# Interface mutations in a minibinder against twitching motility protein PilT

The target was twitching motility protein PilT from the Bacteroidota/Chlorobiota group.

Target sequence: MEKVFVDTDVCIDLLSGRKPFNSFAERLFTLAEQGKIEICISALSISNIHYVLNAQYSVKEPTLLIARFRTLVTILSVDSKVIDRAIASGFADFEDAIQYNTAIENSIHVLITRNLKDYKLAEIRIVTPEAYLAFL

Starting binder sequence: SLEGMSEEEKEAEREGRALLKIIDEAFEEHEEAAANGIPKGDPNGPFLTKVQALIMGRDLALYFN

Predicted structure:
């Protein structure tokens, strides 16, 4: 069973229902529910999901959705080692640096994102949800 | 509380609570199936997937907001 890291935006595609990306996210997380892949996310993503659902989608109680969503994923810690590596990494976007280094610290070799250009310094496979689903 | 709501608002609130109960029961069915050793995706397993139930709960949270 392959371990994959999924960035925050793909989680929000699922939880917000934002088209057209929601359908790819739904298919991806269905594979995790079926036990065909293990989806890993950072603990930082949970905080960002809560904020975006409340602030951008007017969801009053995002914790109700998060309590169910979290059963589909493995939540990975973000510790000082991850932060130190993110600081040193040279990524243009610091959140992406944290996400990438969380995946690296947990020996994950695939990162799934819609923003391929944000990970051009990456030494692991960077793919979109659509591309990942096409090569199964 | 339901006090101070129109009859249409009261009916919508009851429908929303019924949908939340269906979603919670779907997750409970998945936990029970796992405890009883029913394979994931088995035709005798839960009717709603967790993803399907989560999507219904998302729509409810947006609808009754």
């Amino acid at each position: 069973m392959e371990k994959v890291f999924v960035d925050t935006d793909v989680c929000i595609d699922l939880l917000s229902g934002r088209k057209p990306f929601n359908s790819f996210a739904e298919r991806l997380f269905t594979l995790a529910e079926q036990g065909k892949i293990e989806i890993c996310i950072s603990a930082l993503s949970i905080s960002n999901i809560h904020y975006v659902l409340n602030a951008q989608y007017s969801v009053k109680e995002p914790t109700l959705l998060i309590a169910r969503f979290r059963t589909l994923v493995t939540i990975l810690s973000v510790d000082s080692k991850v932060i130190d590596r993110a600081i040193a990494s040279g990524f243009a976007d610091f959140e992406d640096a944290i996400q990438y280094n969380t995946a690296i610290e947990n020996s994950i070799h695939v990162l799934i994102t819609r923003n391929l250009k944000d990970y051009k310094l990456a030494e692991i496979r960077i793919v979109t949800p659509e591309a990942y689903l096409a090569f199964l | 509380s339901l006090e101070g709501m129109s009859e249409e608002e009261k009916e919508a609130e009851r429908e929303g609570r019924a949908l939340l109960k269906i979603i919670d029961e779907a997750f409970e069915e998945h936990e029970e199936a796992a405890a009883n050793g029913i394979p994931k995706g088995d035709p005798n397993g839960p009717f709603l997937t967790k993803v399907q139930a989560l999507i219904m709960g998302r729509d409810l949270a947006l609808y009754f907001n």

All structures were computed, so every effect on binding is a prediction rather than a measurement.

## K40G and K50T

Combining K40G and K50T gave a poorer predicted binder than the starting design, which remained the baseline. The binder's loop residue Lys40 had rested against target Gln34, and Lys50 in its second helix against target Glu33 and Leu72. The variant could not be placed reliably on the target, and neither mutation could be singled out.

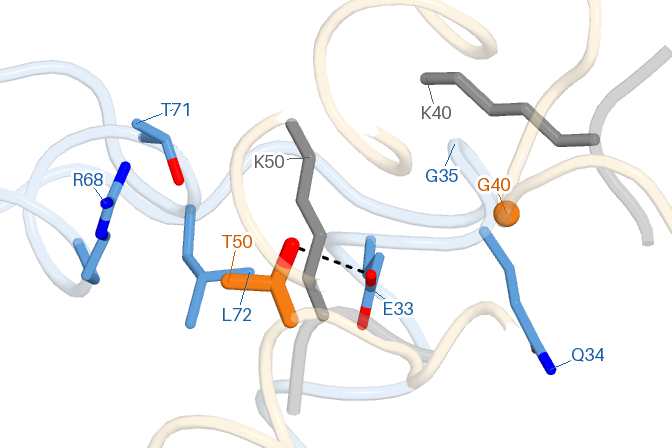
K50T and K40G near target Glu33, Gln34 and Leu72, with old side chains gray, new ones orange and target residues blue. These views use one predicted model apiece and draw its polar contacts as dashes; only those that persist from model to model count as bonds in the text.

## G57L

G57L, in the second helix, was predicted to boost binding greatly and entered the baseline. Glycine had scarcely reached target Leu65, whereas leucine packed against both Leu65 and Arg68. The added side chain probably filled a gap over nonpolar surface, and may also have steadied the helix.

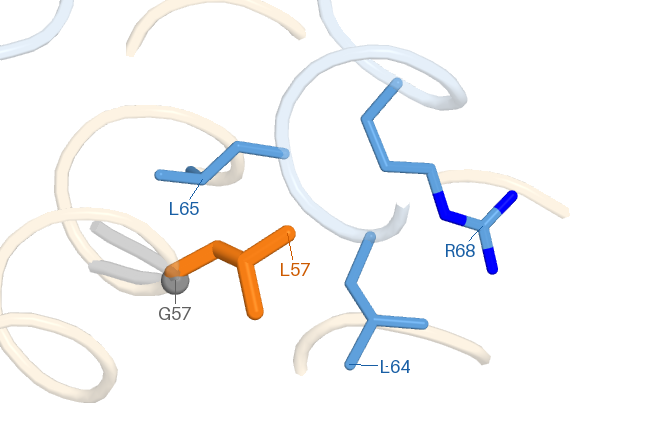
G57L beside target Leu64, Leu65 and Arg68.

## V51Y

With V51Y, the design was far less likely to bind, by the model. Valine, in the second helix, had nestled among target Phe29, Thr30 and Leu72. Tyrosine kept the backbone hydrogen bond to target Glu33 but left that patch to hydrogen-bond with Glu26, which lost its contact with binder Ile55. The ring was probably too large for the valine's site.

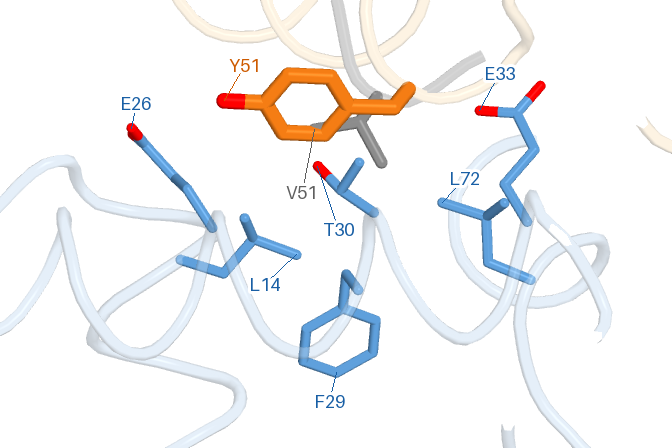
V51Y with target Glu26, Phe29, Thr30 and Leu72.

## K40P

The loop mutation K40P left predicted binding essentially unchanged and was not kept. Proline lay against target Gln34 as lysine had, suggesting that this contact did not require a positive charge.

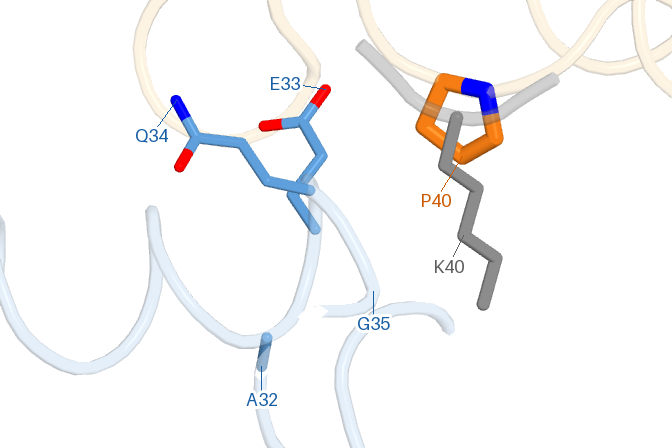
K40P near target Glu33 and Gln34.

## N65R

N65R, at the binder's C-terminus, produced a better predicted binder and was carried forward. Arginine preserved asparagine's contact with target Ser58 and added a hydrogen bond to the backbone of target Tyr57. Its greater reach plausibly explained the gain.

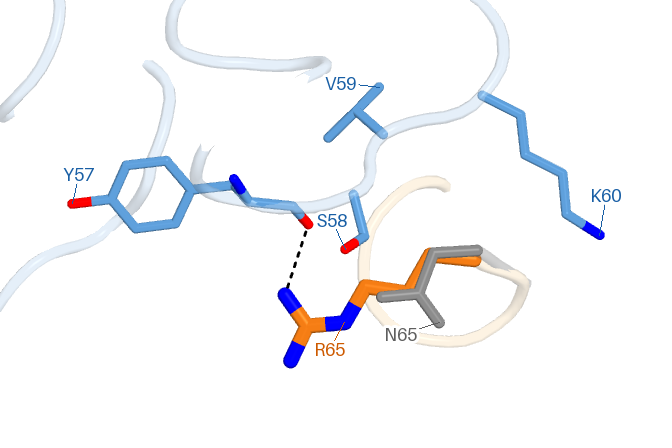
N65R alongside target Tyr57 and Ser58.

## H30V

In the first helix, H30V was predicted to diminish binding sharply. Both histidine and valine only grazed target Glu33, so direct contacts did not explain the loss. Binder Val51 did lose contact with target Thr30, perhaps reflecting a shift in how the binder's helices sat together.

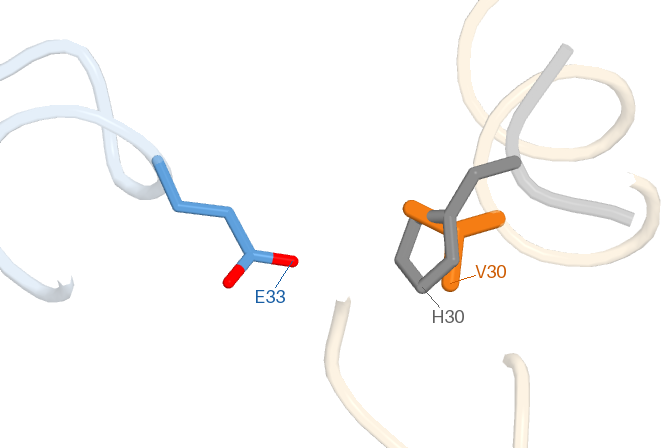
H30V near target Glu33.

## D24E and R65Q

The variant carrying D24E and R65Q was less likely to bind than the baseline, by the model. Asp24 in the binder's first helix had formed a salt bridge with target Arg68; the longer glutamate made no lasting contact, and binder Glu31 paired with Arg68 instead. Binder Gln65 exchanged arginine's contacts with target Tyr57 and Ser58 for a hydrogen bond to the Lys60 backbone. Either mutation could have been responsible.

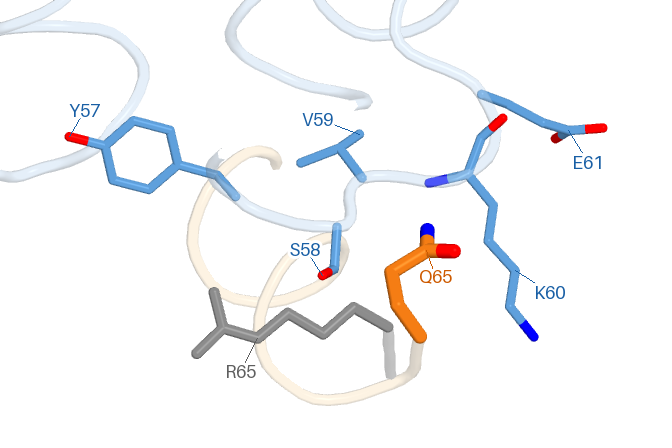
R65Q with target Tyr57, Ser58 and Lys60.

## K50A and I55L

Together, K50A and I55L in the second helix made a poorer predicted binder. Alanine retained the contacts with target Glu33 but lost lysine's packing against Leu72 and its hydrogen bond to the Thr71 backbone. Binder Leu55 still met target Glu26 and also reached Leu14. Shortening the lysine was a plausible cause, although neither mutation was tested alone.

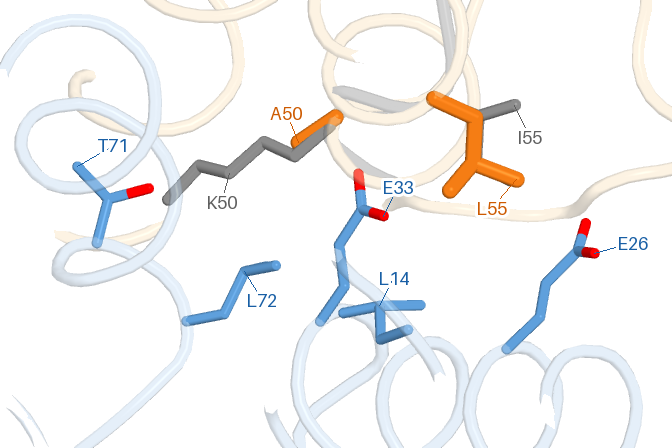
K50A and I55L among target Leu14, Glu26, Glu33, Thr71 and Leu72.

## F27Q

F27Q left the design much less likely to bind, by the model. The phenylalanine in the first helix had lain against target Arg68, while glutamine found no stable partner on the target. An aromatic ring offers arginine a broad, flat surface, which a flexible amide apparently could not replace.

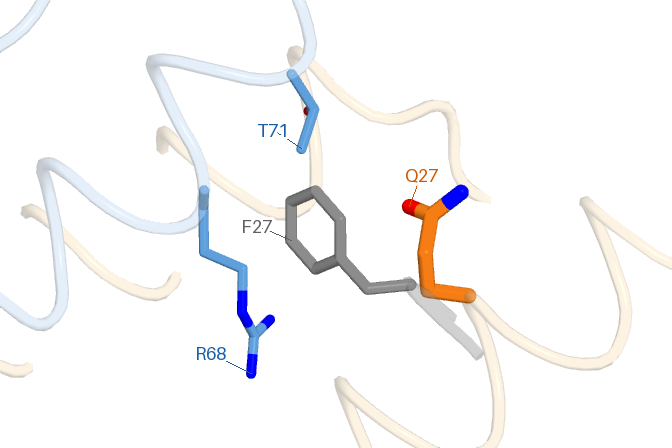
F27Q beside target Arg68 and Thr71.

## K40P on the N65R background

Repeated on the baseline containing N65R, K40P again made no appreciable difference to predicted binding and was not retained. The loop's contact moved from target Gln34 to neighboring Glu33, suggesting some latitude in where it rested.

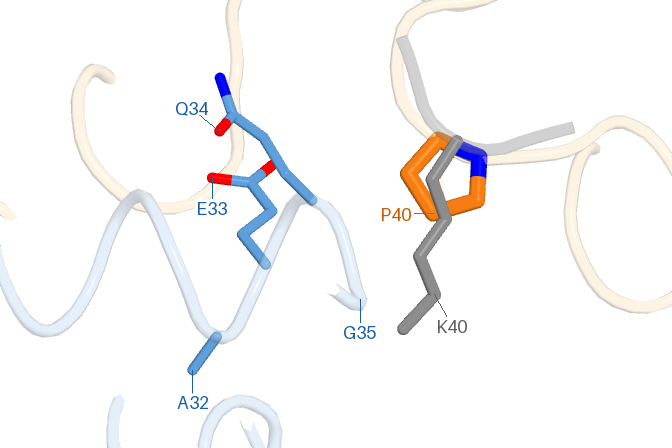
K40P with target Ala32, Glu33 and Gln34.

## F27L and L54Q

Pairing F27L with L54Q yielded a far poorer predicted binder. Binder Phe27 had covered target Arg68, and Leu54 in the second helix had fitted against target Leu15, Arg68 and Phe69. No dependable bound arrangement emerged for the variant. Removing the ring and bringing a polar amide to a largely hydrophobic site may both have contributed.

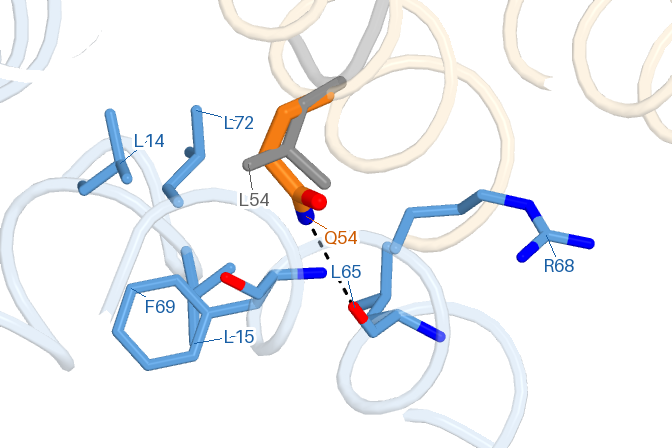
L54Q among target Leu15, Arg68 and Phe69.

## K40Q and L62V

K40Q with L62V was predicted to diminish binding substantially. Binder Gln40 kept the contact with target Gln34 and added Glu33. In the second helix, Leu62 had brushed target Ser16, Tyr57 and Val59, whereas valine made no persistent contact. Valine's shorter reach and lower helix propensity may have mattered, but such light contacts did not readily explain so large a loss.

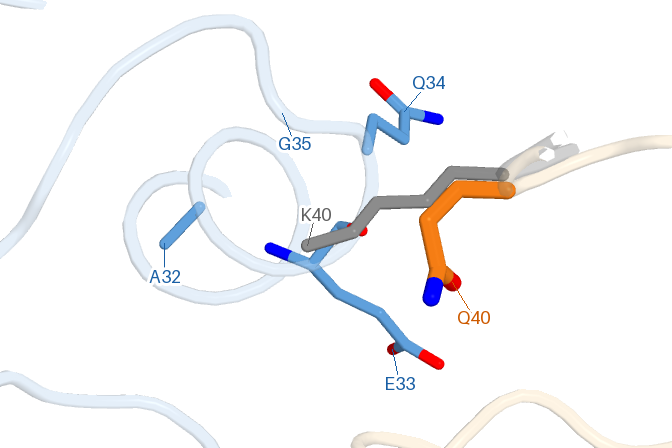
K40Q near target Glu33 and Gln34.

## G16Y and K40P

G16Y with K40P made the design more likely to bind, by the model, and both mutations joined the baseline. Where glycine in the first helix had made no stable contact, tyrosine packed against target Lys60 and Glu61 and hydrogen-bonded to the latter. Salt bridges also appeared from binder Glu13, Arg17 and Glu31 to target Lys60, Glu61 and Arg68, respectively. Proline only skimmed target Glu33 and Gln34 and had been neutral alone, so the tyrosine probably supplied the gain.

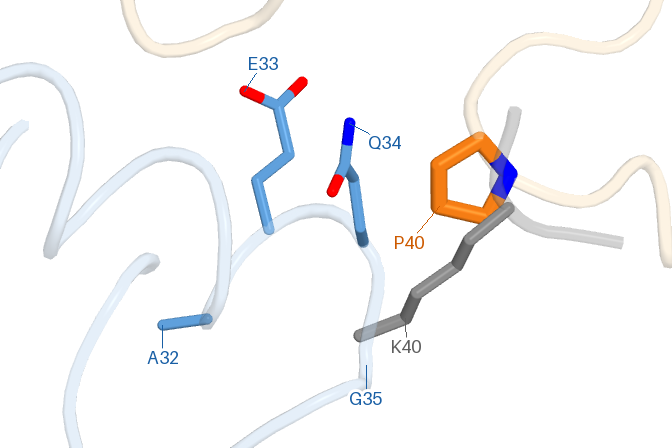
K40P beside target Glu33, Gln34 and Gly35.

## V51A and F64V

The second-helix mutations V51A and F64V gave a much poorer predicted binder. Alanine kept the backbone hydrogen bond to target Glu33 but gave up the packing against Phe29, Thr30 and Leu72. Binder Val64 engaged target Lys60 more fully than phenylalanine had, while binder Ala61 lost its packing there. The vacated hydrophobic patch seemed the likelier cause, though this variant could not establish that.

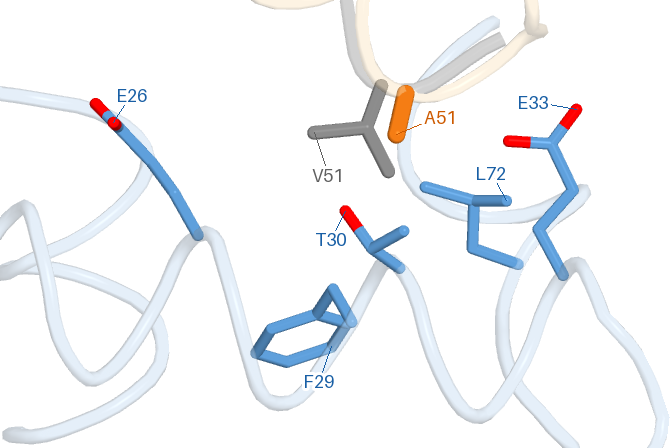
V51A with target Phe29, Thr30, Glu33 and Leu72.

## L54Y

By the model, L54Y made binding far less likely. Tyrosine retained leucine's contacts with target Leu15, Leu65, Arg68 and Phe69 and added Leu14, while binder Arg58 lost contact with target Leu65. The bulky ring and its hydroxyl may have fitted this largely nonpolar site poorly despite touching more of it.

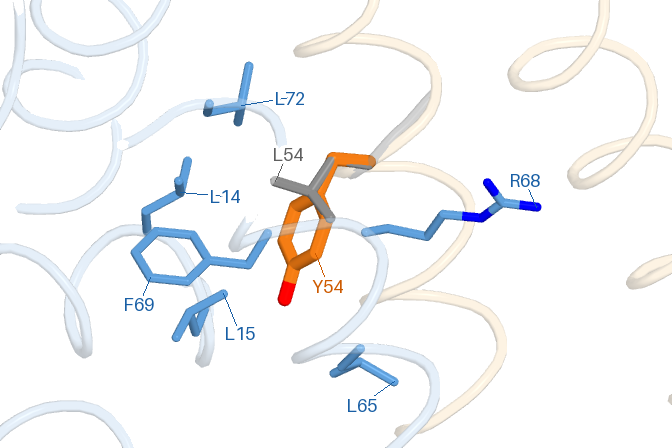
L54Y among target Leu14, Leu15, Leu65, Arg68 and Phe69.

## R17Q

Predicted binding held about steady with R17Q in the first helix, and the baseline kept arginine. The salt bridge with target Glu61 dwindled to a glancing contact. That ion pair apparently contributed little, as is common where water competes for charged groups.

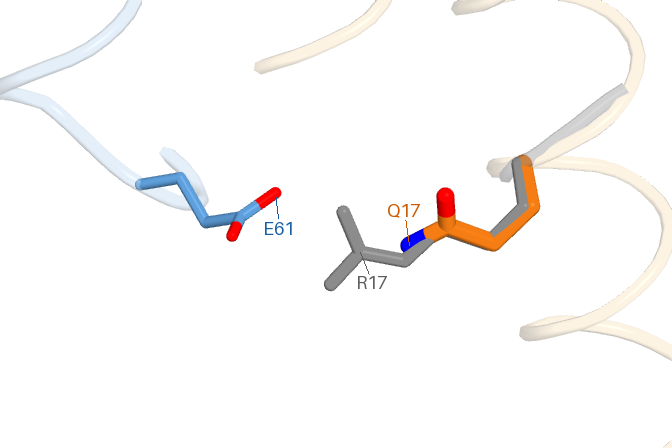
R17Q near target Glu61.

## K50Y and A61F

K50Y and A61F together produced a comparable predicted binder and were not adopted. Tyrosine kept lysine's contacts and added hydrogen bonds to target Thr71 and the Arg68 backbone. Phenylalanine extended beyond alanine's partner, target Lys60, to Val59, Glu61, Leu64 and Leu65. However, binder Glu13 and Arg17 lost their salt bridges, and binder Tyr16 its packing against target Glu61, possibly cancelling the gains.

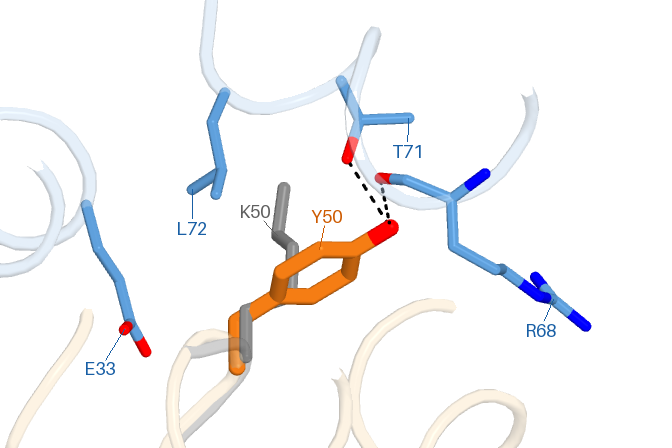
K50Y with target Glu33, Arg68, Thr71 and Leu72.

## D24N

D24N was predicted neither to boost nor to diminish binding appreciably, and the baseline stood. A hydrogen bond replaced the salt bridge with target Arg68, suggesting that a short polar side chain sufficed without a charge.

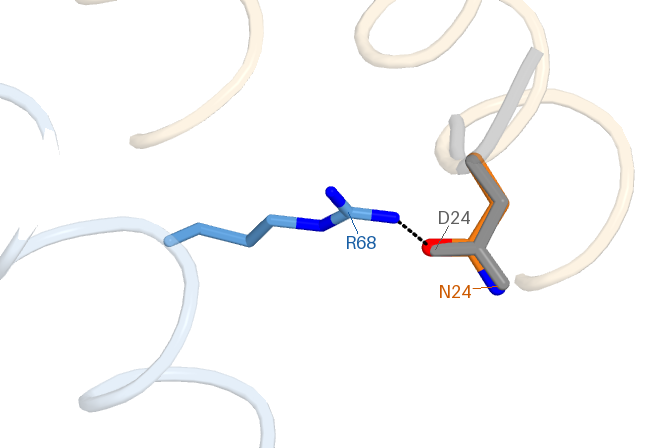
D24N beside target Arg68.

## The final design

The best design overall carried G16Y, K40P, G57L and N65R. It was a far better predicted binder than the start, with a confidently modeled interface.

Final binder sequence: SLEGMSEEEKEAEREYRALLKIIDEAFEEHEEAAANGIPPGDPNGPFLTKVQALIMLRDLALYFR

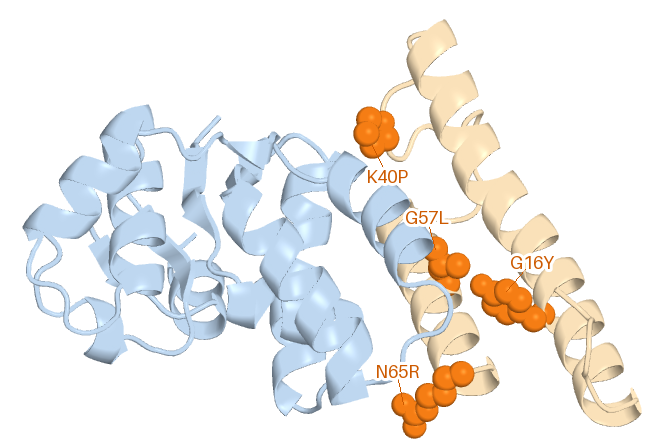
The final complex, with the target pale blue, the binder pale orange and side chains differing from the start as orange spheres.

## What the predictions favored

The predictions favored medium-sized aliphatic side chains along the binder's second helix: Val51 against target Phe29, Thr30 and Leu72, Leu54 against target Leu15, Leu65 and Phe69, and Leu57 against target Leu65 and Arg68. On the first helix they favored aromatic rings, with Phe27 over target Arg68 and, by inference, Tyr16 against target Lys60 and Glu61. Binder position 65 suited arginine, a long hydrogen-bond donor that reached the target's Tyr57 backbone. Binder Arg58 also lay in the interface but was never varied.

Charge appeared dispensable at binder positions 17, 24 and 40. The clearest mutations to avoid were tyrosine at 51 or 54, glutamine at 27 and valine at 30. Shorter side chains at 50, 51 or 62 and glutamine at 54 also looked unfavorable, although that evidence came only from paired mutations.